# Shaping a minibinder against a RelE/ParE family toxin

The target is a RelE/ParE family toxin from a Bacteroidota type II toxin-antitoxin system. The site combines a strand near its N-terminus, the neighbouring helices, a loop between two later strands and the C-terminal end.

Target sequence: MEKRFEVVFLEQAIDFMSKVDKKAKAKIYYNLDKAKLGLDPKLFKKLTDDIWEFRTKYAGLQYRLFAFWDRTGKTETLVILTHGMVKKTDKVPKAEIEKAKQIRTEYFEQ

Starting binder, 65 residues: DAADERTLRWGRYYARRFSDPAVRRRLRRLLRQAARASGAEHRRVARQILRVLRAYQRDRLGGYQ

Backbone model:
Amino acid sequence: MEKRFEVVFLEQAIDFMSKVDKKAKAKIYYNLDKAKLGLDPKLFKKLTDDIWEFRTKYAGLQYRLFAFWDRTGKTETLVILTHGMVKKTDKVPKAEIEKAKQIRTEYFEQ
Amino acid sequence: DAADERTLRWGRYYARRFSDPAVRRRLRRLLRQAARASGAEHRRVARQILRVLRAYQRDRLGGYQ
Repeated sequence: MEKRFEVVFLEQAIDFMSKVDKKAKAKIYYNLDKAKLGLDPKLFKKLTDDIWEFRTKYAGLQYRLFAFWDRTGKTETLVILTHGMVKKTDKVPKAEIEKAKQIRTEYFEQ
Repeated sequence: DAADERTLRWGRYYARRFSDPAVRRRLRRLLRQAARASGAEHRRVARQILRVLRAYQRDRLGGYQ
């Protein structure tokens, strides 16, 4: 089974993962690997035209990692992880989506 | 080529944002070297930048990749 993409963690996504409990972190990584193989489409969903989210449920908490695609390379498609959150309401705050958009803009302006 | 340019974009983005000052300094040095280089030397420096970026990510993520 071939990977559909690889992931790259930007610094704020790395910082988020550093604060996640060890067992929840393991579940998030497991779900990222499943998503890379196209297994379980509920794990990786589009939020807007540009911004996507990885979804993980663990121990009653809902984790989100926000992302965008980078298809500019010849050899592999990347999904760039901007930052993460633990969802406290039934909706992802608009501010978090806007943060991911701003990070995407900064990334592509480089 | 396009893969090299994506690597340089990663390097430039991360050079301002990594929490480890030694990694930031190393990336900035390599980016300056890449800017002065052409042909095979440019490709070699781009590959070095990629190795630095992936090693940093792996280290910070407990070996995940």

The binder meets this surface mainly through helix 1, helix 3 and its tail. Each candidate edits the best binder so far, called the reference. All structures and effects on binding are computed, not measured.

## 1. Arg12 to Asn

Arg12 to Asn in the binder is predicted to leave binding about as it is. The arginine, on helix 1, lies against target Gln110 and hydrogen-bonds to its backbone. Asparagine only grazes that residue, so the contact appears dispensable here. The reference keeps arginine.

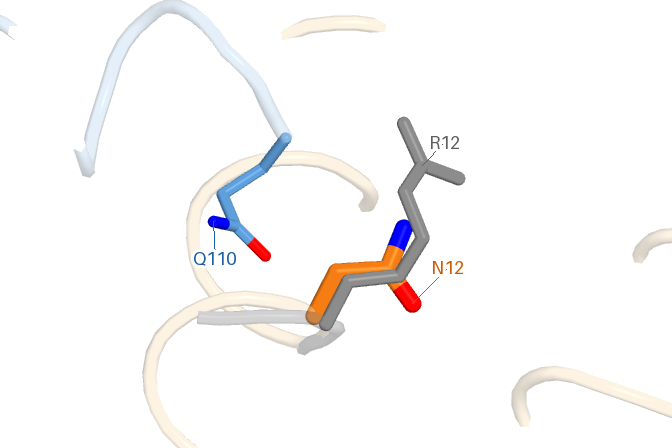
Arg12 to Asn beside target Gln110, with the old side chain gray, the new one orange and the target's residues blue. In every panel, a dashed line is a polar contact in that particular model; the text follows the consensus of the predictions, so the two can differ.

## 2. Arg9 to Thr

In silico, the Arg9 to Thr candidate's affinity declines relative to the reference. Arg9, on helix 1, forms a salt bridge with target Asp70, hydrogen-bonds to Thr72 and rests against Tyr107, Phe108 and Gln110. Threonine retains only Tyr107, probably lacking the reach and charge for the rest.

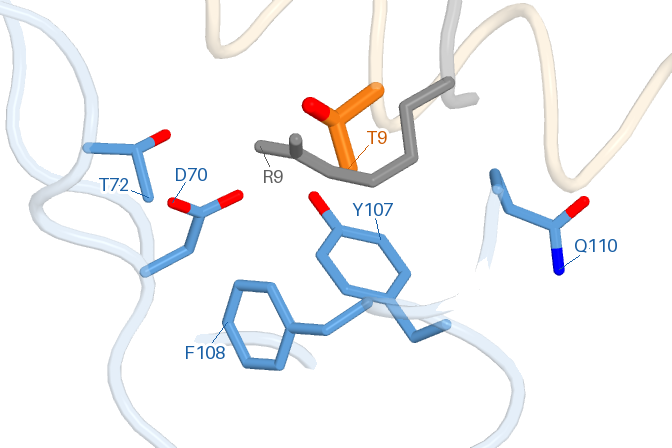
Arg9 to Thr among target Asp70, Thr72, Tyr107, Phe108 and Gln110.

## 3. Gln65 to Met

With Gln65 to Met in place, predicted binding is about the same as for the reference. The terminal glutamine skims target Glu6, Val7 and Lys36, whereas methionine settles against Phe9. Meanwhile binder Tyr56 loses its hydrogen bond to target Glu11. The edit is not kept.

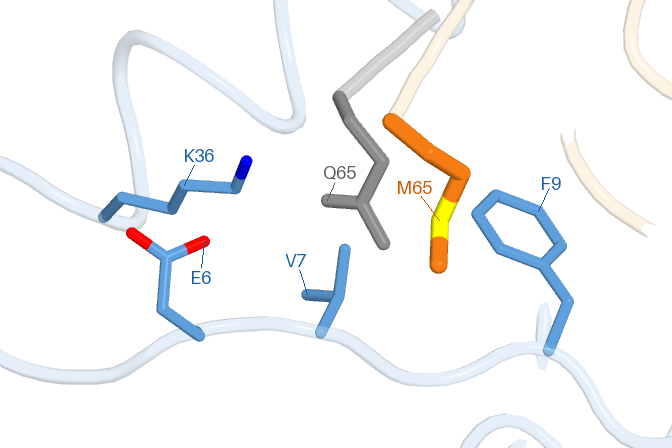
Gln65 to Met near target Glu6, Val7, Phe9 and Lys36.

## 4. Ser19 to Tyr and Tyr56 to Arg

When Ser19 to Tyr and Tyr56 to Arg enter the reference, modelled binding weakens. Both original residues, in a loop and helix 3 respectively, hydrogen-bond to target Glu11. Arg56 makes a salt bridge instead, but Tyr19 hardly engages, and binder Arg54 loses its bridge to target Glu76. Neither edit can be blamed alone.

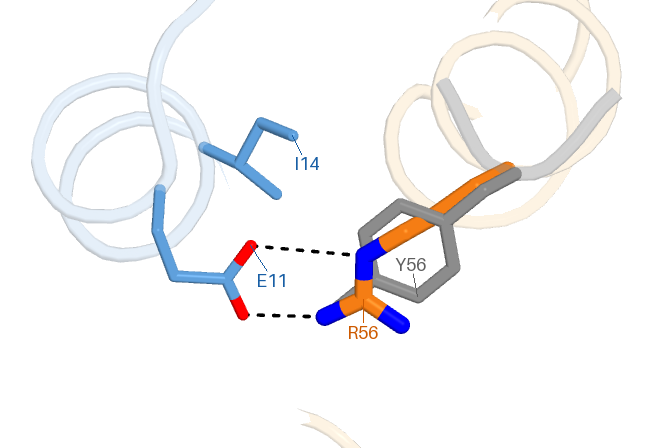
Tyr56 to Arg beside target Glu11 and Ile14.

## 5. Leu61 to Ala and Tyr64 to Trp

The candidate combining Leu61 to Ala and Tyr64 to Trp is predicted to have much lower affinity. Leu61, on helix 3, nestles against target Phe9, Ile14 and Met17. Tyr64, in the tail, covers target Phe9, Tyr29 and Leu32 and hydrogen-bonds to Asp33 and Lys36. The edited binder cannot be placed reliably, so disruption of this largely hydrophobic patch is only a plausible explanation.

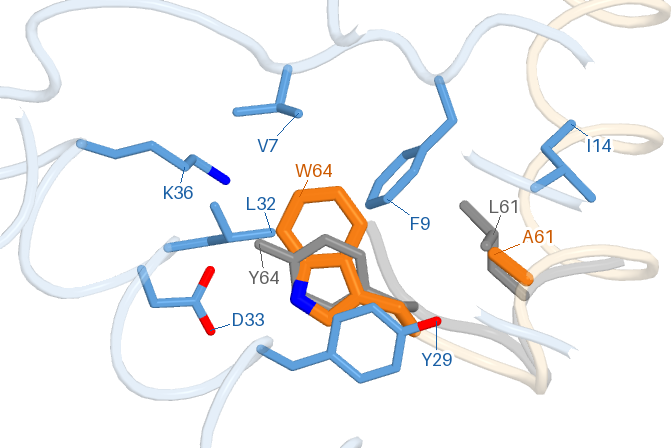
Leu61 to Ala and Tyr64 to Trp with target Val7, Phe9, Ile14, Tyr29, Leu32, Asp33 and Lys36.

## 6. Arg12 to His and Tyr13 to Ile

Together, Arg12 to His and Tyr13 to Ile weaken computed binding. Tyr13, on helix 1, spans target Leu10, Glu106, Tyr107 and Gln110. The smaller isoleucine meets Val8 and Tyr107, binder His12 finds no lasting partner, and the binder shifts. The ring may help seat the helix, though this pair does not isolate it.

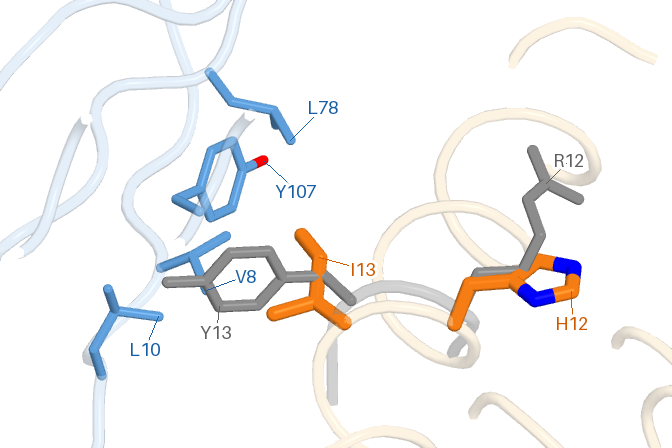
Tyr13 to Ile and Arg12 to His near target Val8, Leu10, Leu78 and Tyr107, with the old binder laid onto the new pose.

## 7. Ala3 to Asp

In silico, the Ala3 to Asp candidate's affinity improves greatly over the reference. Alanine, early in helix 1, makes no stable contact. Aspartate hydrogen-bonds to the backbone of target Lys74 and Thr75 and to the Thr75 side chain, while binder Asp1 gains a salt bridge with Lys74. A carboxylate suits a loop's exposed amide and hydroxyl groups, and probably fastens this end of the helix. This becomes the reference.

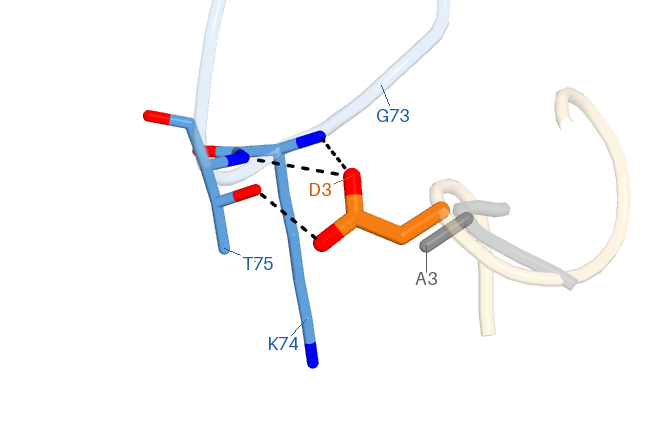
Ala3 to Asp beside target Gly73, Lys74 and Thr75.

## 8. Arg9 to Glu

With Arg9 to Glu in place, predicted binding is far weaker than for the reference. The links to target Asp70 and Thr72 vanish, and contact with Tyr107, Phe108 and Gln110 becomes marginal. Placing a negative charge near Asp70 probably adds repulsion to these losses.

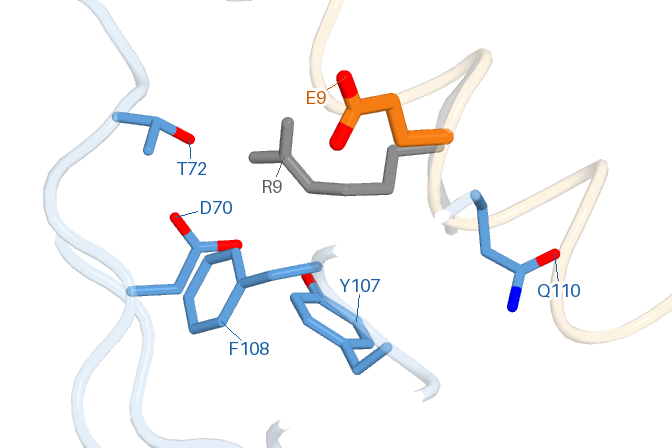
Arg9 to Glu among target Asp70, Thr72, Tyr107, Phe108 and Gln110.

## 9. Leu61 to Phe

When Leu61 to Phe is introduced, modelled binding weakens sharply. The ring still meets target Phe9, Ile14 and Met17, but packing replaces the backbone hydrogen bond to Tyr29. Binder Gln57 loses its packing against target Phe9, and binder Arg60 its salt bridge to Glu11, suggesting that the extra bulk unsettles helix 3.

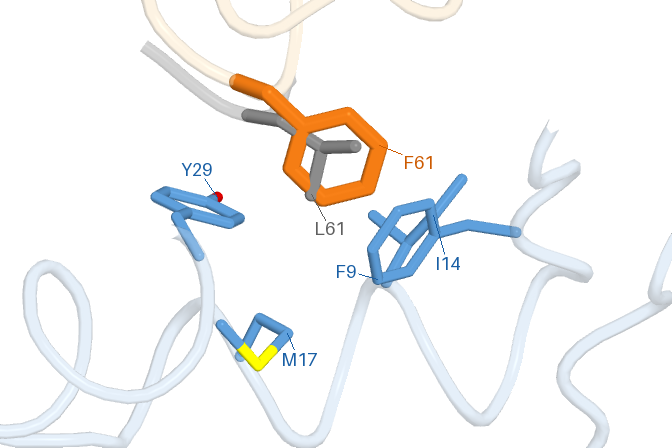
Leu61 to Phe against target Phe9, Ile14, Met17 and Tyr29.

## 10. Ala40 to Arg

The Ala40 to Arg candidate is predicted to preserve affinity. Neither residue at this helix 3 position engages the target. Binder Ser19 loses a hydrogen bond to target Glu11 without evident cost, and the reference stands.

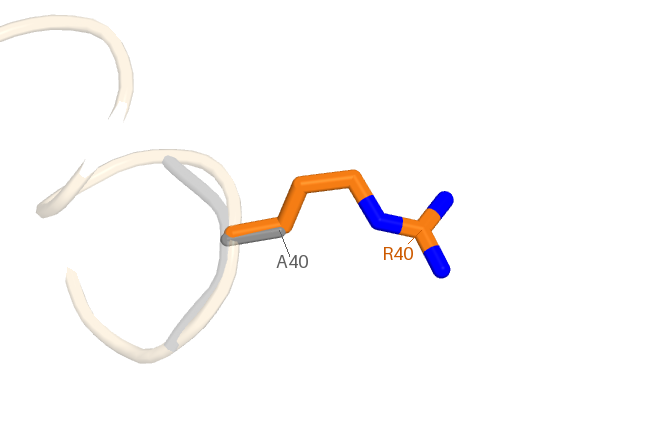
Ala40 to Arg, with no target residue close enough to draw.

## 11. Asp3 to Ser

Asp3 to Ser in the binder weakens computed binding. Serine keeps the hydrogen bond to the target's Lys74 backbone but lets go of Thr75. A short, neutral hydroxyl apparently replaces only part of what the carboxylate does.

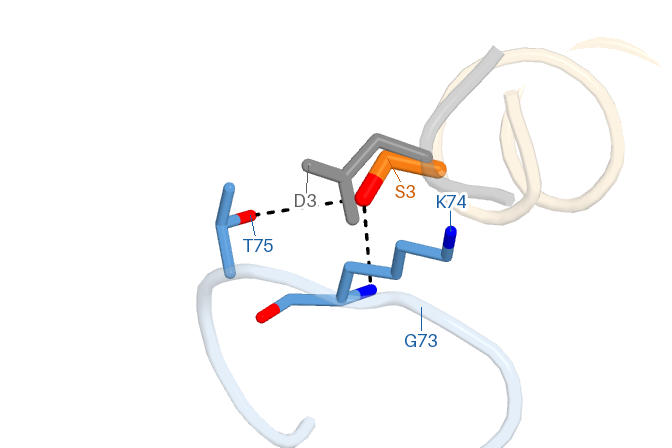
Asp3 to Ser beside target Gly73, Lys74 and Thr75.

## 12. Arg12 to Ser and Tyr64 to Met

In silico, affinity with Arg12 to Ser and Tyr64 to Met falls far below the reference. Serine scarcely reaches target Gln110. Methionine retains only target Tyr29, giving up the ring's broad packing and the hydrogen bonds to Asp33 and Lys36. That makes Tyr64 the likelier loss, although the effects are not separated.

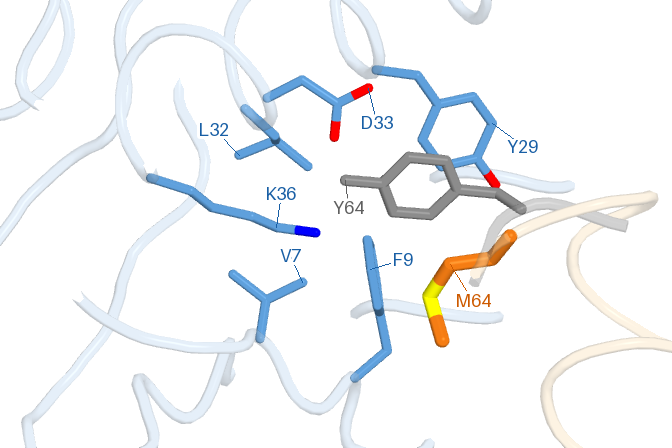
Tyr64 to Met among target Val7, Phe9, Tyr29, Leu32, Asp33 and Lys36.

## 13. Arg12 to His

With Arg12 to His alone, predicted binding is weaker than for the reference. Histidine loses the hydrogen bond to target Gln110 and merely brushes it. Asparagine does the same without penalty in the earlier reference, so the contacts do not explain the difference.

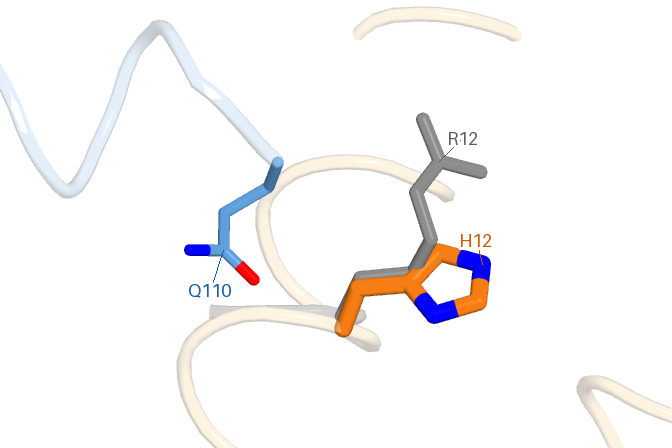
Arg12 to His beside target Gln110.

## 14. Asp3 to Thr and Gln57 to Met

When Asp3 to Thr and Gln57 to Met are introduced, modelled binding weakens. Threonine disengages from the target loop, and binder Asp1 loses its bridge to Lys74. On helix 3, methionine cannot reproduce glutamine's hydrogen bond to the target's Phe9 backbone. Either loss could matter, and added contacts from binder Trp10 to target Leu78 and Tyr107 evidently do not compensate.

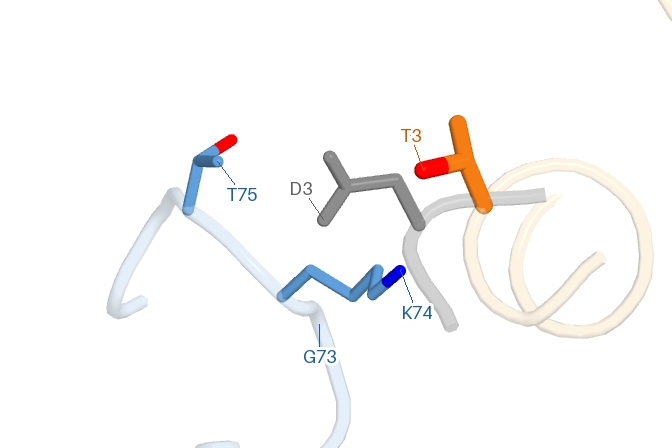
Asp3 to Thr beside target Gly73, Lys74 and Thr75.

## 15. Arg54 to His

The Arg54 to His candidate is expected to preserve affinity. Arg54, on helix 3, forms a salt bridge with target Glu76 and hydrogen-bonds to the Val7 backbone. Histidine does neither, suggesting that these interactions bring little net benefit. The reference is unchanged.

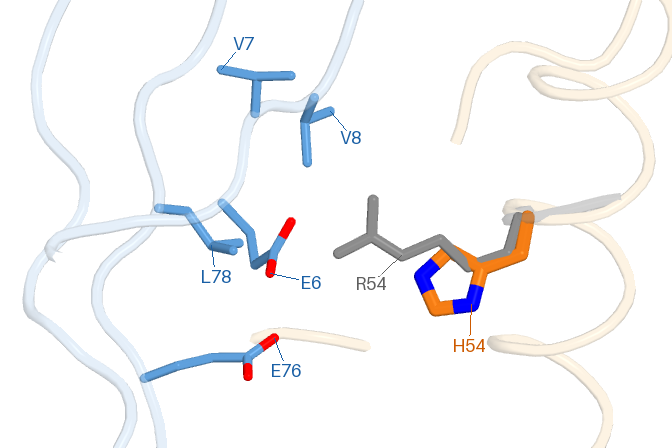
Arg54 to His near target Glu6, Val7, Val8, Glu76 and Leu78.

## 16. Phe18 to Ala and Arg54 to Val

Together, Phe18 to Ala and Arg54 to Val strengthen predicted binding. Binder loop position 18 only grazes target Glu11 before and after. Valine drops the arginine's contacts, and binder Tyr13 loses its packing against target Glu106 and Tyr107. The contacts do not explain the gain, and neither edit can claim it alone. Both enter the reference.

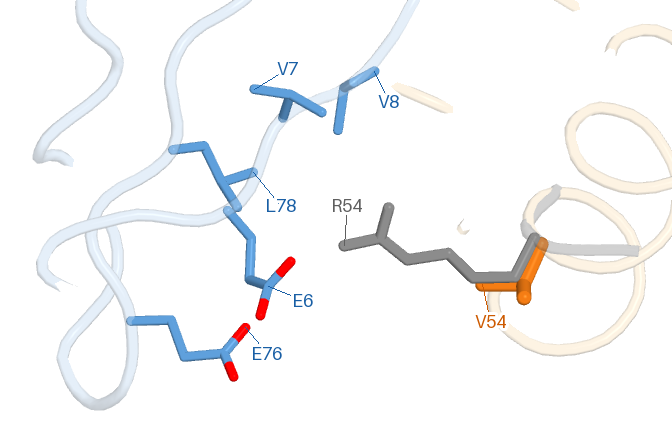
Arg54 to Val near target Glu6, Val7, Val8, Glu76 and Leu78.

## 17. Tyr14 to Met

In silico, the Tyr14 to Met candidate's affinity improves over the reference. Methionine, on helix 1, gives up hydrogen bonds to the backbone of target Phe9 and Glu11 but still lies against Leu10 and Glu11. Binder Tyr13 regains target Glu106 and Tyr107, so a flexible neighbour may let the helix settle better. The edit is carried forward.

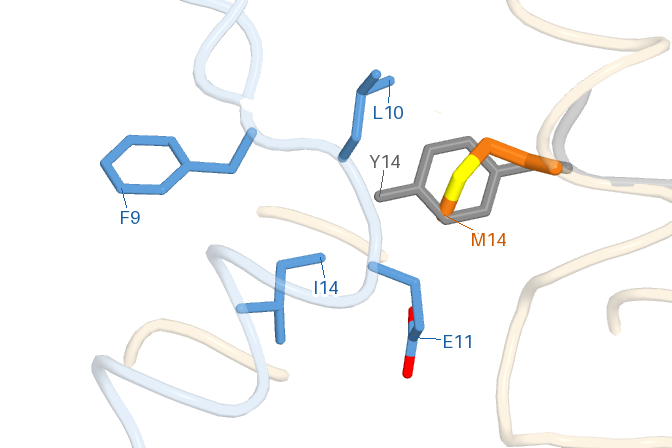
Tyr14 to Met beside target Phe9, Leu10, Glu11 and Ile14.

## 18. Tyr13 to Trp

With Tyr13 to Trp in place, predicted binding is on par with the reference. The larger ring keeps tyrosine's partners and adds target Ile103, while its backbone hydrogen-bonds to Gln110. Binder Arg12 loses its hold on Gln110, so gains and losses may cancel. Tyrosine stays.

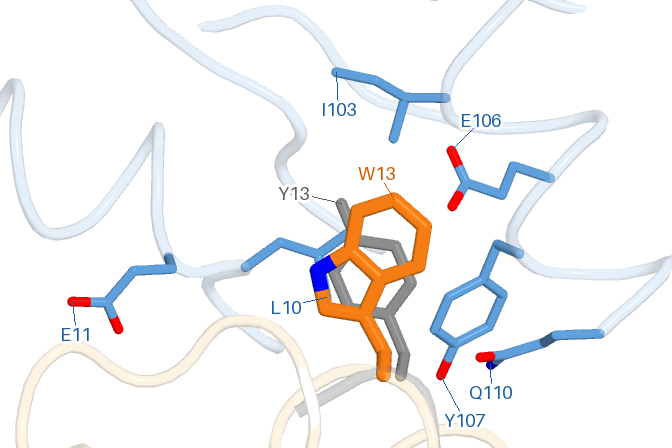
Tyr13 to Trp among target Leu10, Glu11, Ile103, Glu106, Tyr107 and Gln110.

## The final design

The best design is candidate 17, carrying Ala3 to Asp, Tyr14 to Met, Phe18 to Ala and Arg54 to Val. Its interface is confidently modelled, and its predicted binding is far better than the starting binder's.

Final sequence: DADDERTLRWGRYMARRASDPAVRRRLRRLLRQAARASGAEHRRVARQILRVLVAYQRDRLGGYQ

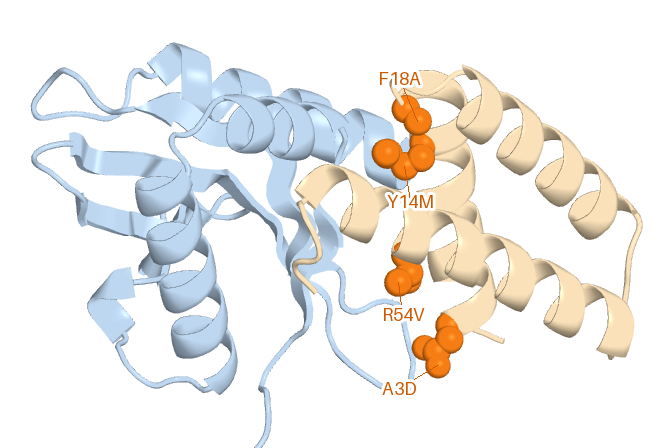
The final complex, with the target pale blue, the binder pale orange and side chains that differ from the start as orange spheres.

## What this target wants

On binder helix 1, the predictions favor aspartate at position 3 to grip the target's Lys74 and Thr75, and arginine at 9 to reach Thr72 and the C-terminal end, though its bridge to Asp70 is absent from the final model. Position 13 accepts tyrosine or tryptophan, and 14 prefers methionine to tyrosine against target Leu10.

Further along the binder, they favor leucine at 61 and probably tyrosine at 64 around target Phe9. Binder Ser19, Tyr56 and Arg60 supply polar partners for target Glu11, and binder Gln57 for the Phe9 backbone, though none is tested alone. Alanine at 18 and valine at 54 are favored as a pair, while 40 and 65 tolerate the edits tried.

The predictions argue against serine at 3, a short or acidic residue at 9, histidine at 12 and aromatic bulk at 61.